Designing a minibinder against uracil-DNA glycosylase

The target is uracil-DNA glycosylase from Pseudomonadota.

Target sequence: MNDPQSAPTQLQSADPADWPVAPGWQPLVQEFFAGAAGRKLQGFLQTRLDAGAVIFPPQPLRALELTPPEDVRVVILGQDPYHGRGQAEGLAFSVAPGVALPPSLRNIFKELQRDLGTPPPAFPQPGGSLVPWAAKGVLLLNTTLTVEEAQPASHAGKGWEVLTDAVIRHVAHGTRPVVFMLWGAHAQGKRVVIPADRGHLVLCANHPSPLSALRPPVPFIGCGHFGQARAFRASHRG

Starting minibinder sequence: MKGMTPEEFFRYIIENDQAIQILIHQLKENKDNPEILKEYREVIKEYKLLIEYLDSDEVSGEEAKELKEILKSIL

This is the structural model for those sequences.
Amino acid sequence: MNDPQSAPTQLQSADPADWPVAPGWQPLVQEFFAGAAGRKLQGFLQTRLDAGAVIFPPQPLRALELTPPEDVRVVILGQDPYHGRGQAEGLAFSVAPGVALPPSLRNIFKELQRDLGTPPPAFPQPGGSLVPWAAKGVLLLNTTLTVEEAQPASHAGKGWEVLTDAVIRHVAHGTRPVVFMLWGAHAQGKRVVIPADRGHLVLCANHPSPLSALRPPVPFIGCGHFGQARAFRASHRG
Amino acid sequence: MKGMTPEEFFRYIIENDQAIQILIHQLKENKDNPEILKEYREVIKEYKLLIEYLDSDEVSGEEAKELKEILKSIL
């Protein structure tokens, strides 16, 4: 599991015990898979694997592995894992090293550089892995955590949303104020689970897709979310 | 837009932009369910350029025609 040279590129097991998570997330994950929605999801995934389906990412709970609940300072919501072979690494918007930047991620880096002056990561290819963000307290969470090859949204409504809502709620009802970046209508639909009276900073803008990033009502390019998150984290160090 | 013609840019987006690919898939999966399709109205407004491209004479083929018909039923 920890050997990068032997790391799989697709889901190998429908057993949640085979999916690493940080210890602080384990009770929530275990409770979910013991419940009705979790058992139905596990059965669905097992049926699809038995039928020979190619499912991404290889580690569906990677965001919960890399960003323990006590470390979360920023939540960025995505919708669905990338459905191309080699792309998804279990973190919203992030692509595996060496993979070309998808258009939305390109715009995320463009806004980051405009807002903070930070250049994109330097790689021989455009480097799109956001693992360093996860290591620094950014929870990069898709609302659906698996997808079949070349079939976008194929696992929507299969039960993942119950788990990912519980994760969002856990962060939002914790004692630490965090930043929520809600880009686009889908992510913004999750605002209802974020209490207004806990000091959270909720930042909304259009989705970073080139078809919406420059358009009203709240263009993603120019939104300033990264600068606001940096200022918020600086004022809430405790 | 970065040295691309509008057709080259839009083809690139349809082939590479996950948010658009998700939207297109969901519209097709629900083409016979107008109540579900109406839930996508706000998302579709966010991607108005997609609608404009599909309404142009530059787009042909059965998939584009199908998408035009679905979008017409929502609007």
């Amino acid at each position: 599991m920890n050997d990068p040279q032997s790391a799989p590129t697709q889901l190998q097991s429908a057993d949640p015990a085979d999916w690493p998570v940080a210890p602080g997330w384990q009770p929530l994950v275990q409770e979910f898979f013991a419940g009705a929605a979790g058992r139905k999801l596990q059965g669905f995934l097992q049926t699809r694997l038995d039928a020979g389906a190619v499912i991404f990412p290889p580690q569906p709970l990677r965001a919960l592995e890399l960003t323990p609940p006590e470390d979360v300072r920023v939540v960025i919501l995505g919708q669905d894992p990338y459905h191309g072979r080699g792309q998804a690494e279990g973190l919203a918007f992030s692509v595996a090293p060496g993979v070309a930047l998808p258009p939305s991620l390109r715009n995320i880096f463009k806004e980051l550089q405009r807002d903070l002056g930070t250049p994109p990561p330097a790689f021989p290819q455009p480097g799109g892995s956001l693992v360093p963000w996860a290591a620094k307290g950014v929870l990069l969470l898709n609302t659906t955590l698996t997808v079949e090859e070349a079939q976008p949204a194929s696992h929507a409504g299969k039960g993942w949303e119950v788990l990912t809502d519980a994760v969002i709620r856990h962060v939002a009802h914790g004692t630490r104020p965090v930043v929520f970046m809600l880009w686009g209508a889908h992510a913004q639909g999750k605002r209802v689970v974020i209490p207004a009276d806990r000091g959270h900073l909720v930042l909304c803008a259009n989705h970073p897709s080139p078809l919406s990033a420059l358009r009203p009502p709240v263009p993603f390019i120019g939104c300033g979310h990264f600068g606001q998150a940096r200022a918020f984290r600086a004022s809430h160090r405790g | 837009m970065k040295g691309m013609t509008p057709e080259e840019f839009f083809r690139y987006i349809i082939e590479n932009d996950q948010a658009i690919q998700i939207l297109i898939h969901q519209l097709k999966e629900n083409k016979d369910n107008p109540e579900i399709l109406k839930e996508y109205r706000e998302v579709i407004k966010e991607y108005k350029l997609l609608i404009e491209y599909l309404d142009s004479d530059e787009v042909s083929g059965e998939e584009a025609k199908e998408l035009k018909e679905i979008l017409k039923s929502i609007l």

All structures and effects on binding described here are computed predictions, and none has been measured.

1. The starting design is the first template, meaning the best design so far, on which each variant is built and against which it is judged. This variant makes the binder changes Q18→N and V43→T. Q18, in helix 2, hydrogen-bonds to the backbone of target D80 and P81 and rests on target Y82, while V43, in helix 3, grazes target A185. Predicted binding is sharply reduced, and no reliable bound arrangement emerges. A shorter amide at 18 or a polar group at 43 could be responsible, but the two cannot be separated. The template stays.

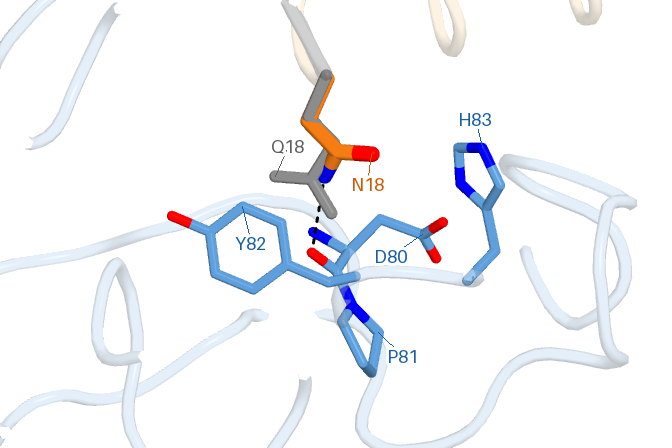
Binder Q18→N beside target D80, P81, Y82 and H83, with the old side chain gray, the new one orange and the target's residues blue. Each close-up shows one of several predicted models, with close polar atoms joined by dashes; the discussion ignores those that don't recur across predictions.

2. The binder receives H25→F, L49→V and I74→V. H25, in helix 2, lies against target P152 and hydrogen-bonds to its backbone. L49, in helix 3, touches target L211 and R215, and I74, in helix 4, has no lasting target contact. The variant outperforms the template in silico and replaces it. F25 gives up the hydrogen bond but spreads across target Q151, P152, A153 and S154. V49 keeps the same partners, V74 stays clear of the target, and binder A19 loses contact with target H207. Broader packing by the phenyl ring is a plausible explanation, although no change is tested alone.

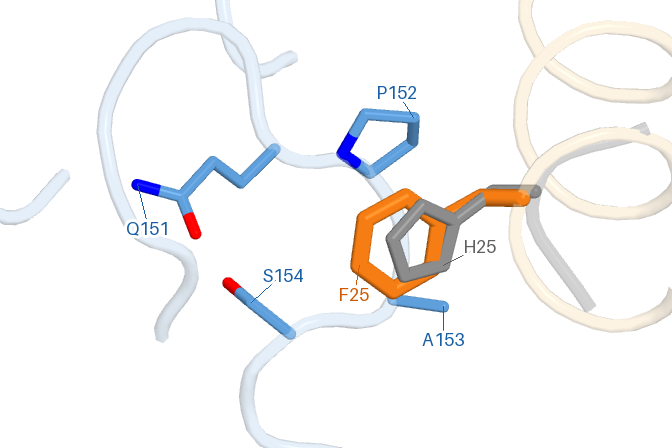
Binder H25→F with target Q151, P152, A153 and S154.

3. Here I14→M accompanies Q18→N. Binder I14, in helix 1, makes no consistent target contact, whereas Q18 engages target D80, P81 and Y82. The pair is expected to hurt badly, and neither change is kept. The binder sits differently: M14 touches target L211 and forms a backbone hydrogen bond to target S209, while N18 lies against target H83 without the earlier backbone bonds. The new contacts apparently do not compensate for those lost, though either change could have caused the shift.

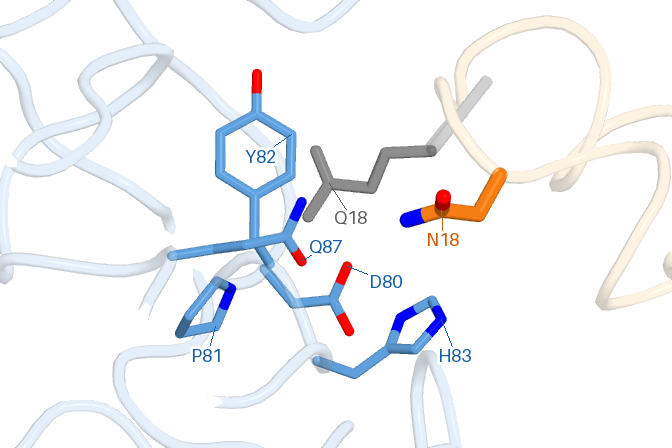
Binder Q18→N with target D80, P81, Y82, H83 and Q87.

4. The change Y40→I replaces a residue in binder helix 3 that has no steady contact with the target. Predicted binding is improved, and this variant becomes the template. I40 does not engage the target either. Elsewhere, binder V43 settles against target A185, while binder Q26 and L50 lose their packing on target A153 and L211, respectively. The effect may be indirect, through the way the binder's helices fit together, but the contacts do not establish a cause.

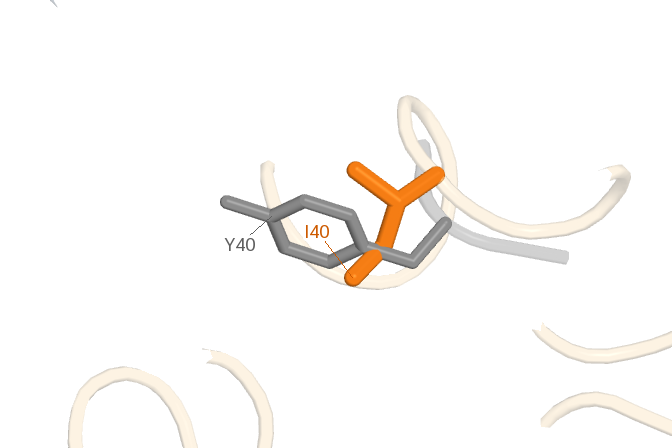
Binder Y40→I, with no target residue near enough to be drawn.

5. This variant combines Q18→N, V43→I and Y47→V. Binder Q18 still meets target D80, P81 and Y82, and V43 touches target A185 and H186. Y47, in helix 3, hydrogen-bonds to target H207 and lies against target S209, L211 and S212. The combination greatly underperforms in silico, yields no dependable complex and is dropped. Valine has neither tyrosine's reach nor its hydroxyl, making position 47 a reasonable suspect, but the other changes may contribute.

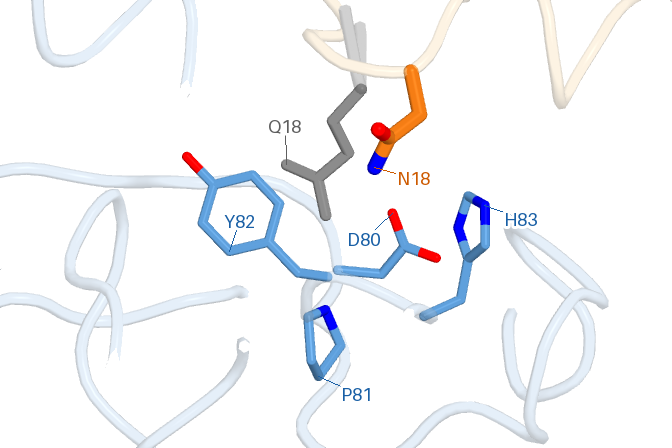
Binder Q18→N and the neighboring target residues D80, P81, Y82 and H83.

6. Binder Q26, in helix 2, only brushes target Q79 and A153, and the change here is Q26→M. Predicted binding falls steeply, so the template is retained. M26 packs against target A153, and binder A19 and F25 gain contact with target H207 and S154, respectively. However, binder F9 comes away from target P210, and binder V43 from target A185 and H186. A closer fit in one place may cost packing elsewhere, although these shifts do not clearly explain so large a loss.

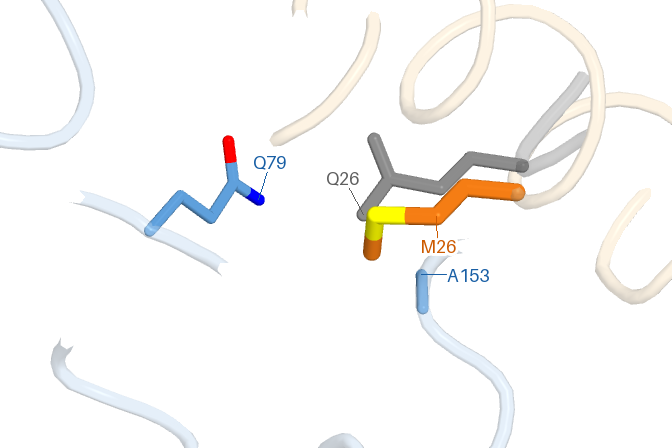
Binder Q26→M with target Q79 and A153.

7. The change E46→R reverses a charge in binder helix 3. E46 hydrogen-bonds to the backbone of target A185 and H207 and nestles against target G184 and S212. The substitution is expected to hurt severely and is not adopted. No convincing placement of the binder is found. A carboxylate can accept hydrogen bonds from backbone NH groups, and the longer, positively charged arginine, a donor, probably cannot fill that role.

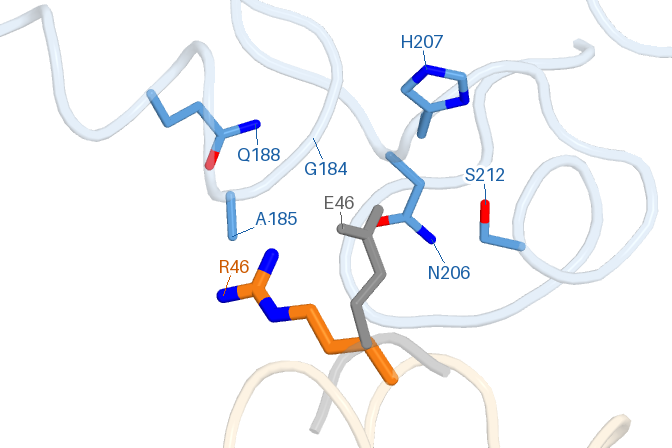
Binder E46→R among target G184, A185, Q188, N206, H207 and S212.

8. The binder changes are M1→I and Q26→P. M1, at the N terminus, has no regular target contact, and Q26 lightly touches target Q79 and A153. This variant underperforms the template by a wide margin in silico and is discarded. The binder adopts another orientation, with neither new residue steadily touching the target. Proline lacks a backbone NH and may distort helix 2, though its effect is not separated from that of I1.

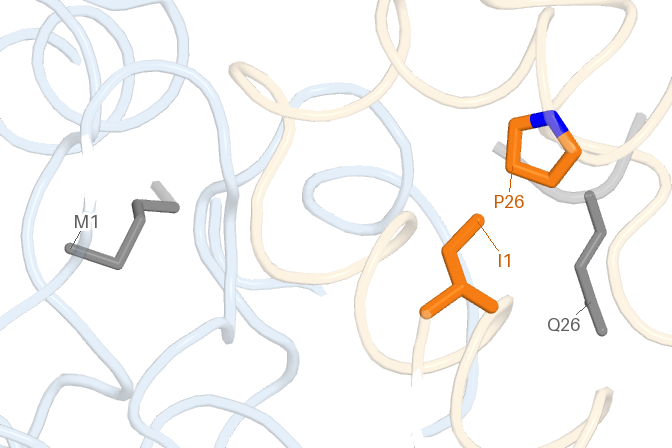
Binder M1→I and Q26→P, with the old binder laid onto the new pose and no target residue close enough to show.

9. Two isoleucines are replaced by I13→V and I22→H. Binder I13, in helix 1, rests on target P210 and L211, and I22, in helix 2, on target Q79 and D80. Predicted binding is much reduced, the complex cannot be modelled with confidence, and the template stands. Valine may leave a gap at the hydrophobic patch, while histidine puts a flat, polar ring where a branched aliphatic group fitted. Either could account for the loss.

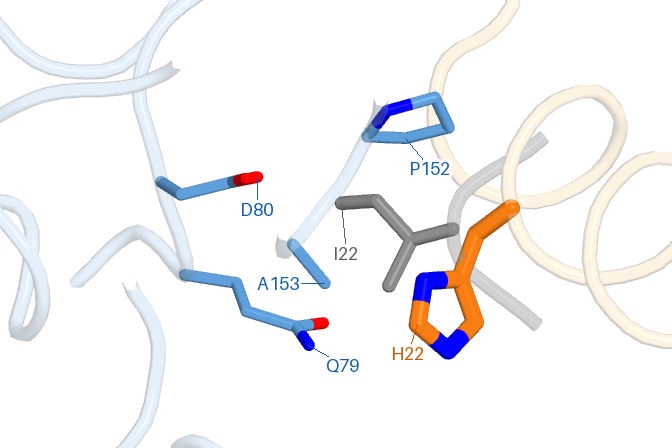
Binder I22→H with target Q79, D80, P152 and A153.

10. Q18→N is now paired with L71→I. Binder Q18 bonds to the backbone of target D80 and P81 and touches target Y82, while L71, in helix 4, has no persistent target contact. Together the changes are expected to help, and both enter the template. N18 keeps the D80 bond and the Y82 packing, and exchanges the P81 bond for one to target H83. I71 remains off the interface. The shorter amide can evidently fit this loop, so the losses in variants 1, 3 and 5 may reflect its companion changes or the earlier templates. Neither N18 nor I71 can be given sole credit.

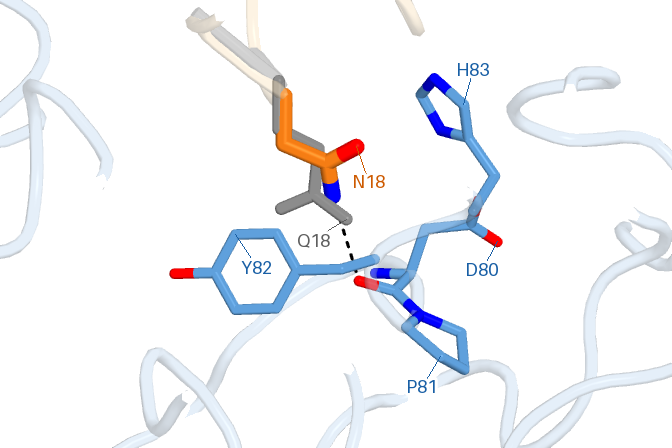
Binder Q18→N alongside target D80, P81, Y82 and H83.

11. This variant introduces Y12→L and D17→L. Binder Y12, in helix 1, lies against target P103, and D17, in the loop between helices 1 and 2, hydrogen-bonds to target S209. The pair is expected to hurt substantially and is set aside. No trustworthy binding mode results. Aromatic rings pack well against proline, and leucine's side chain cannot hydrogen-bond to serine, so each change may remove something useful.

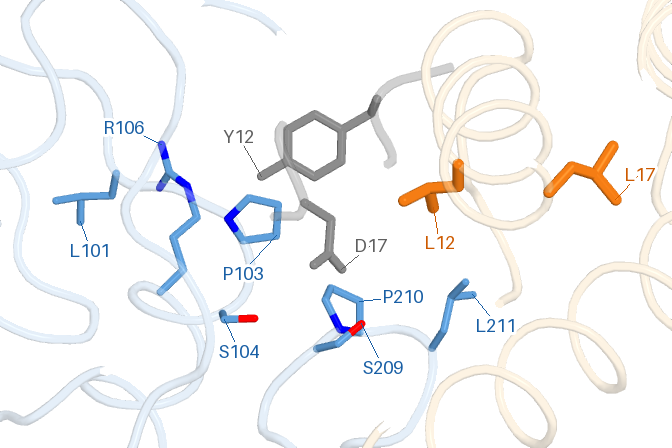
Binder Y12→L and D17→L, laid onto the template's pose, with target L101, P103, S104, R106, S209, P210 and L211.

12. The change N16→V alters the end of binder helix 1, where N16 touches target P103. In silico the variant falls far short of the template, which is kept. Its position on the target is uncertain. Although valine might seem a good partner for proline, it branches close to the backbone and may disfavor the local shape that asparagine permits as the helix ends.

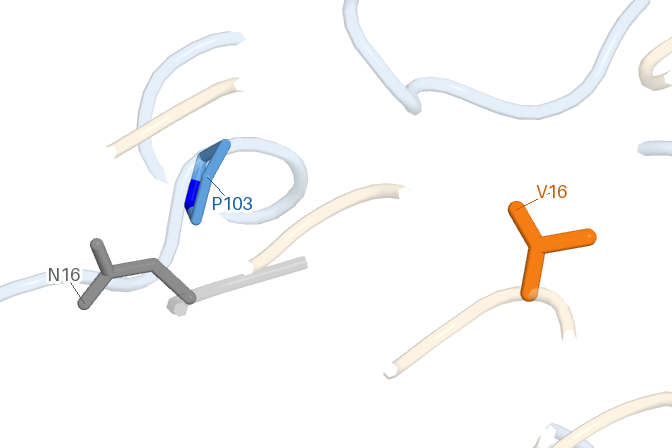
Binder N16→V, laid onto the template's pose, beside target P103.

13. D17→L is made alone, replacing the binder loop residue that hydrogen-bonds to target S209. Predicted binding is strongly reduced, with no well-defined complex, and D17 is retained. This change could therefore suffice to explain variant 11, leaving the effect of Y12→L unknown. The site probably needs a hydrogen-bond acceptor, and aspartate may also help shape the turn into helix 2.

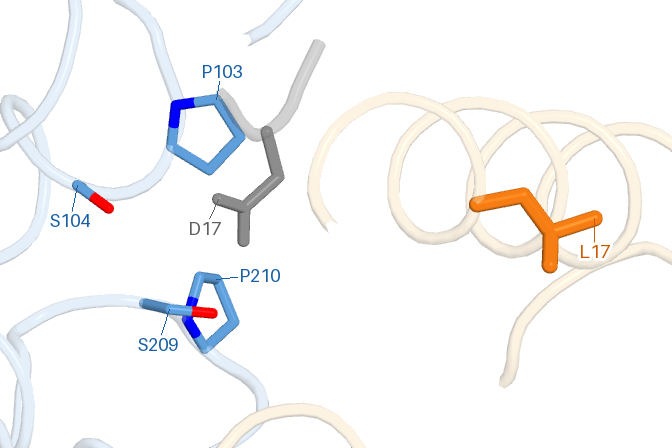
Binder D17→L, laid onto the template's pose, with target P103, S104, S209 and P210.

14. Q21→N shortens a side chain in binder helix 2. Q21 hydrogen-bonds to target H83 and packs against both H83 and target P152. The variant markedly underperforms in silico and is not carried forward. No reliable docked structure is obtained. Since the amide is preserved, the likely problem is reach, perhaps compounded by asparagine's weaker preference for helices. The same shortening that is accommodated at position 18 does not transfer to position 21.

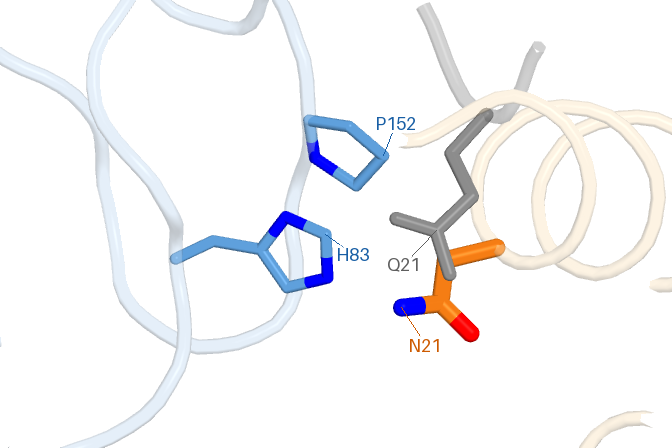
Binder Q21→N with target H83 and P152.

15. The binder takes F9→L and D17→Q. F9, in helix 1, covers target P210 and L211, and D17 bonds to target S209. These changes are expected to hurt considerably, leave the bound arrangement unresolved and are not kept. Glutamine can still hydrogen-bond but is longer and uncharged, which suggests that polarity alone may be insufficient at 17. Loss of the aromatic ring at 9 is an equally open explanation.

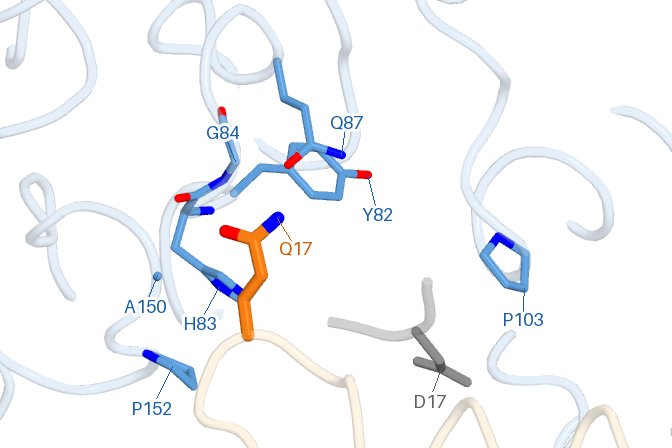
Binder D17→Q, laid onto the template's pose, with target Y82, H83, G84, Q87, P103, A150 and P152.

16. E46→L places a hydrophobic residue where the binder's glutamate bonds to the backbone of target A185 and H207 and touches target G184 and S212. Predicted binding drops heavily, and the template is unchanged. The binder finds no credible position on the target. As both leucine and arginine fare poorly here, the likeliest common cause is loss of the carboxylate and its hydrogen bonds.

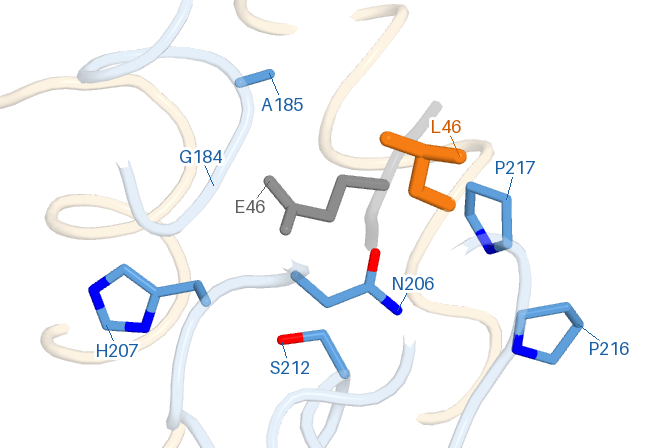
Binder E46→L, laid onto the template's pose, with target G184, A185, N206, H207, S212, P216 and P217.

17. This variant combines Q21→Y, V43→Q and E46→L. Binder Q21 engages target H83 and P152, V43 rests on target A185 and H186, and E46 bonds to the backbone of target A185 and H207. The combination severely underperforms in silico and is rejected. Again no dependable complex forms in the prediction. E46→L alone already causes a large loss, so little can be inferred about Y21 or Q43 except that they do not rescue it.

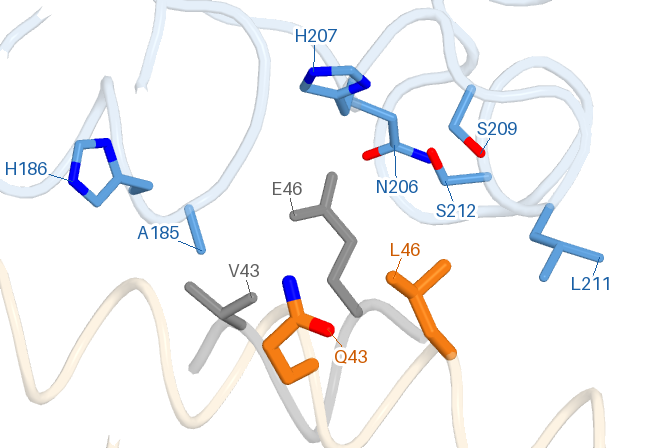
Binder E46→L and V43→Q, laid onto the template's pose, with target A185, H186, N206, H207, S209, L211 and S212.

18. I20→L exchanges one isomer for another in binder helix 2, where I20 touches target L211. Predicted binding is greatly reduced, and isoleucine stays. L20 still meets L211, but binder Y47 loses its hydrogen bond to target H207 and its packing against target S212. Moving the side-chain branch probably disturbs the fit around L211 and, through it, the placement of Y47.

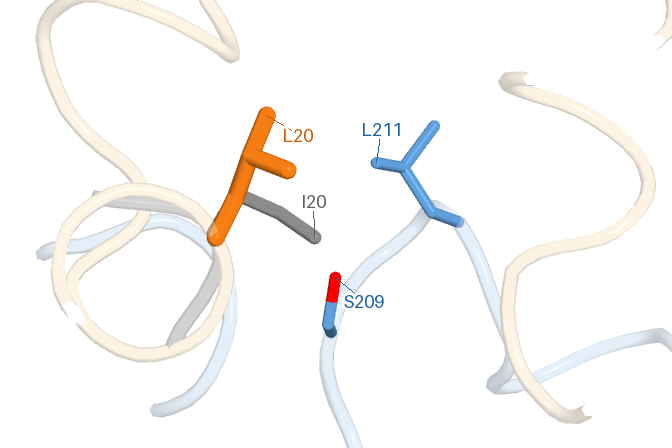
Binder I20→L with target S209 and L211.

The best design overall is variant 10, which carries Q18→N, H25→F, Y40→I, L49→V, L71→I and I74→V. It far outperforms the starting design in silico, and its interface is predicted with confidence.

Final minibinder sequence: MKGMTPEEFFRYIIENDNAIQILIFQLKENKDNPEILKEIREVIKEYKVLIEYLDSDEVSGEEAKELKEIIKSVL

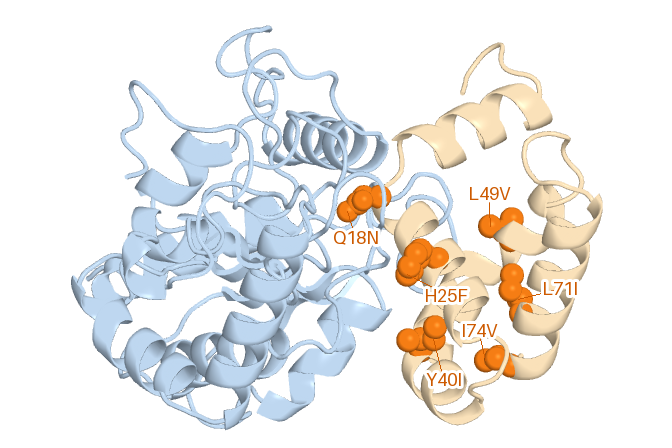
The final complex, with the target pale blue, the binder pale orange and the side chains that differ from the start shown as orange spheres.

The predictions favor a binder that surrounds target L211 with closely fitted hydrophobic side chains. Binder F9 and I13 cover both P210 and L211 of the target, and binder I20, Y47, V49 and Y53 also meet L211. Shape appears to matter as much as hydrophobicity, since even leucine is a poor substitute for I20.

Around this patch, the predictions favor polar groups of the right length. The clearest cases are binder E46 for the backbone of target A185 and H207, binder D17 for target S209, and binder Q21 for target H83. Binder Y47 adds a hydrogen bond to target H207, and an amide at binder position 18 serves the target's D80 to H83 loop, with asparagine present in the best design.

Further packing comes from binder Y12 and N16 on target P103, binder I22 on target Q79 and D80, binder F25 on target P152 and A153, and binder V43 on target A185 and H186. The individual value of most of these is untested.

The changes to avoid, on the computed evidence, are leucine or arginine at binder position 46, leucine at 17 or 20, asparagine at 21, valine at 16, and methionine or probably proline at 26. Positions off the interface still deserve attention, as Y40→I improves predicted binding without a steady target contact of its own.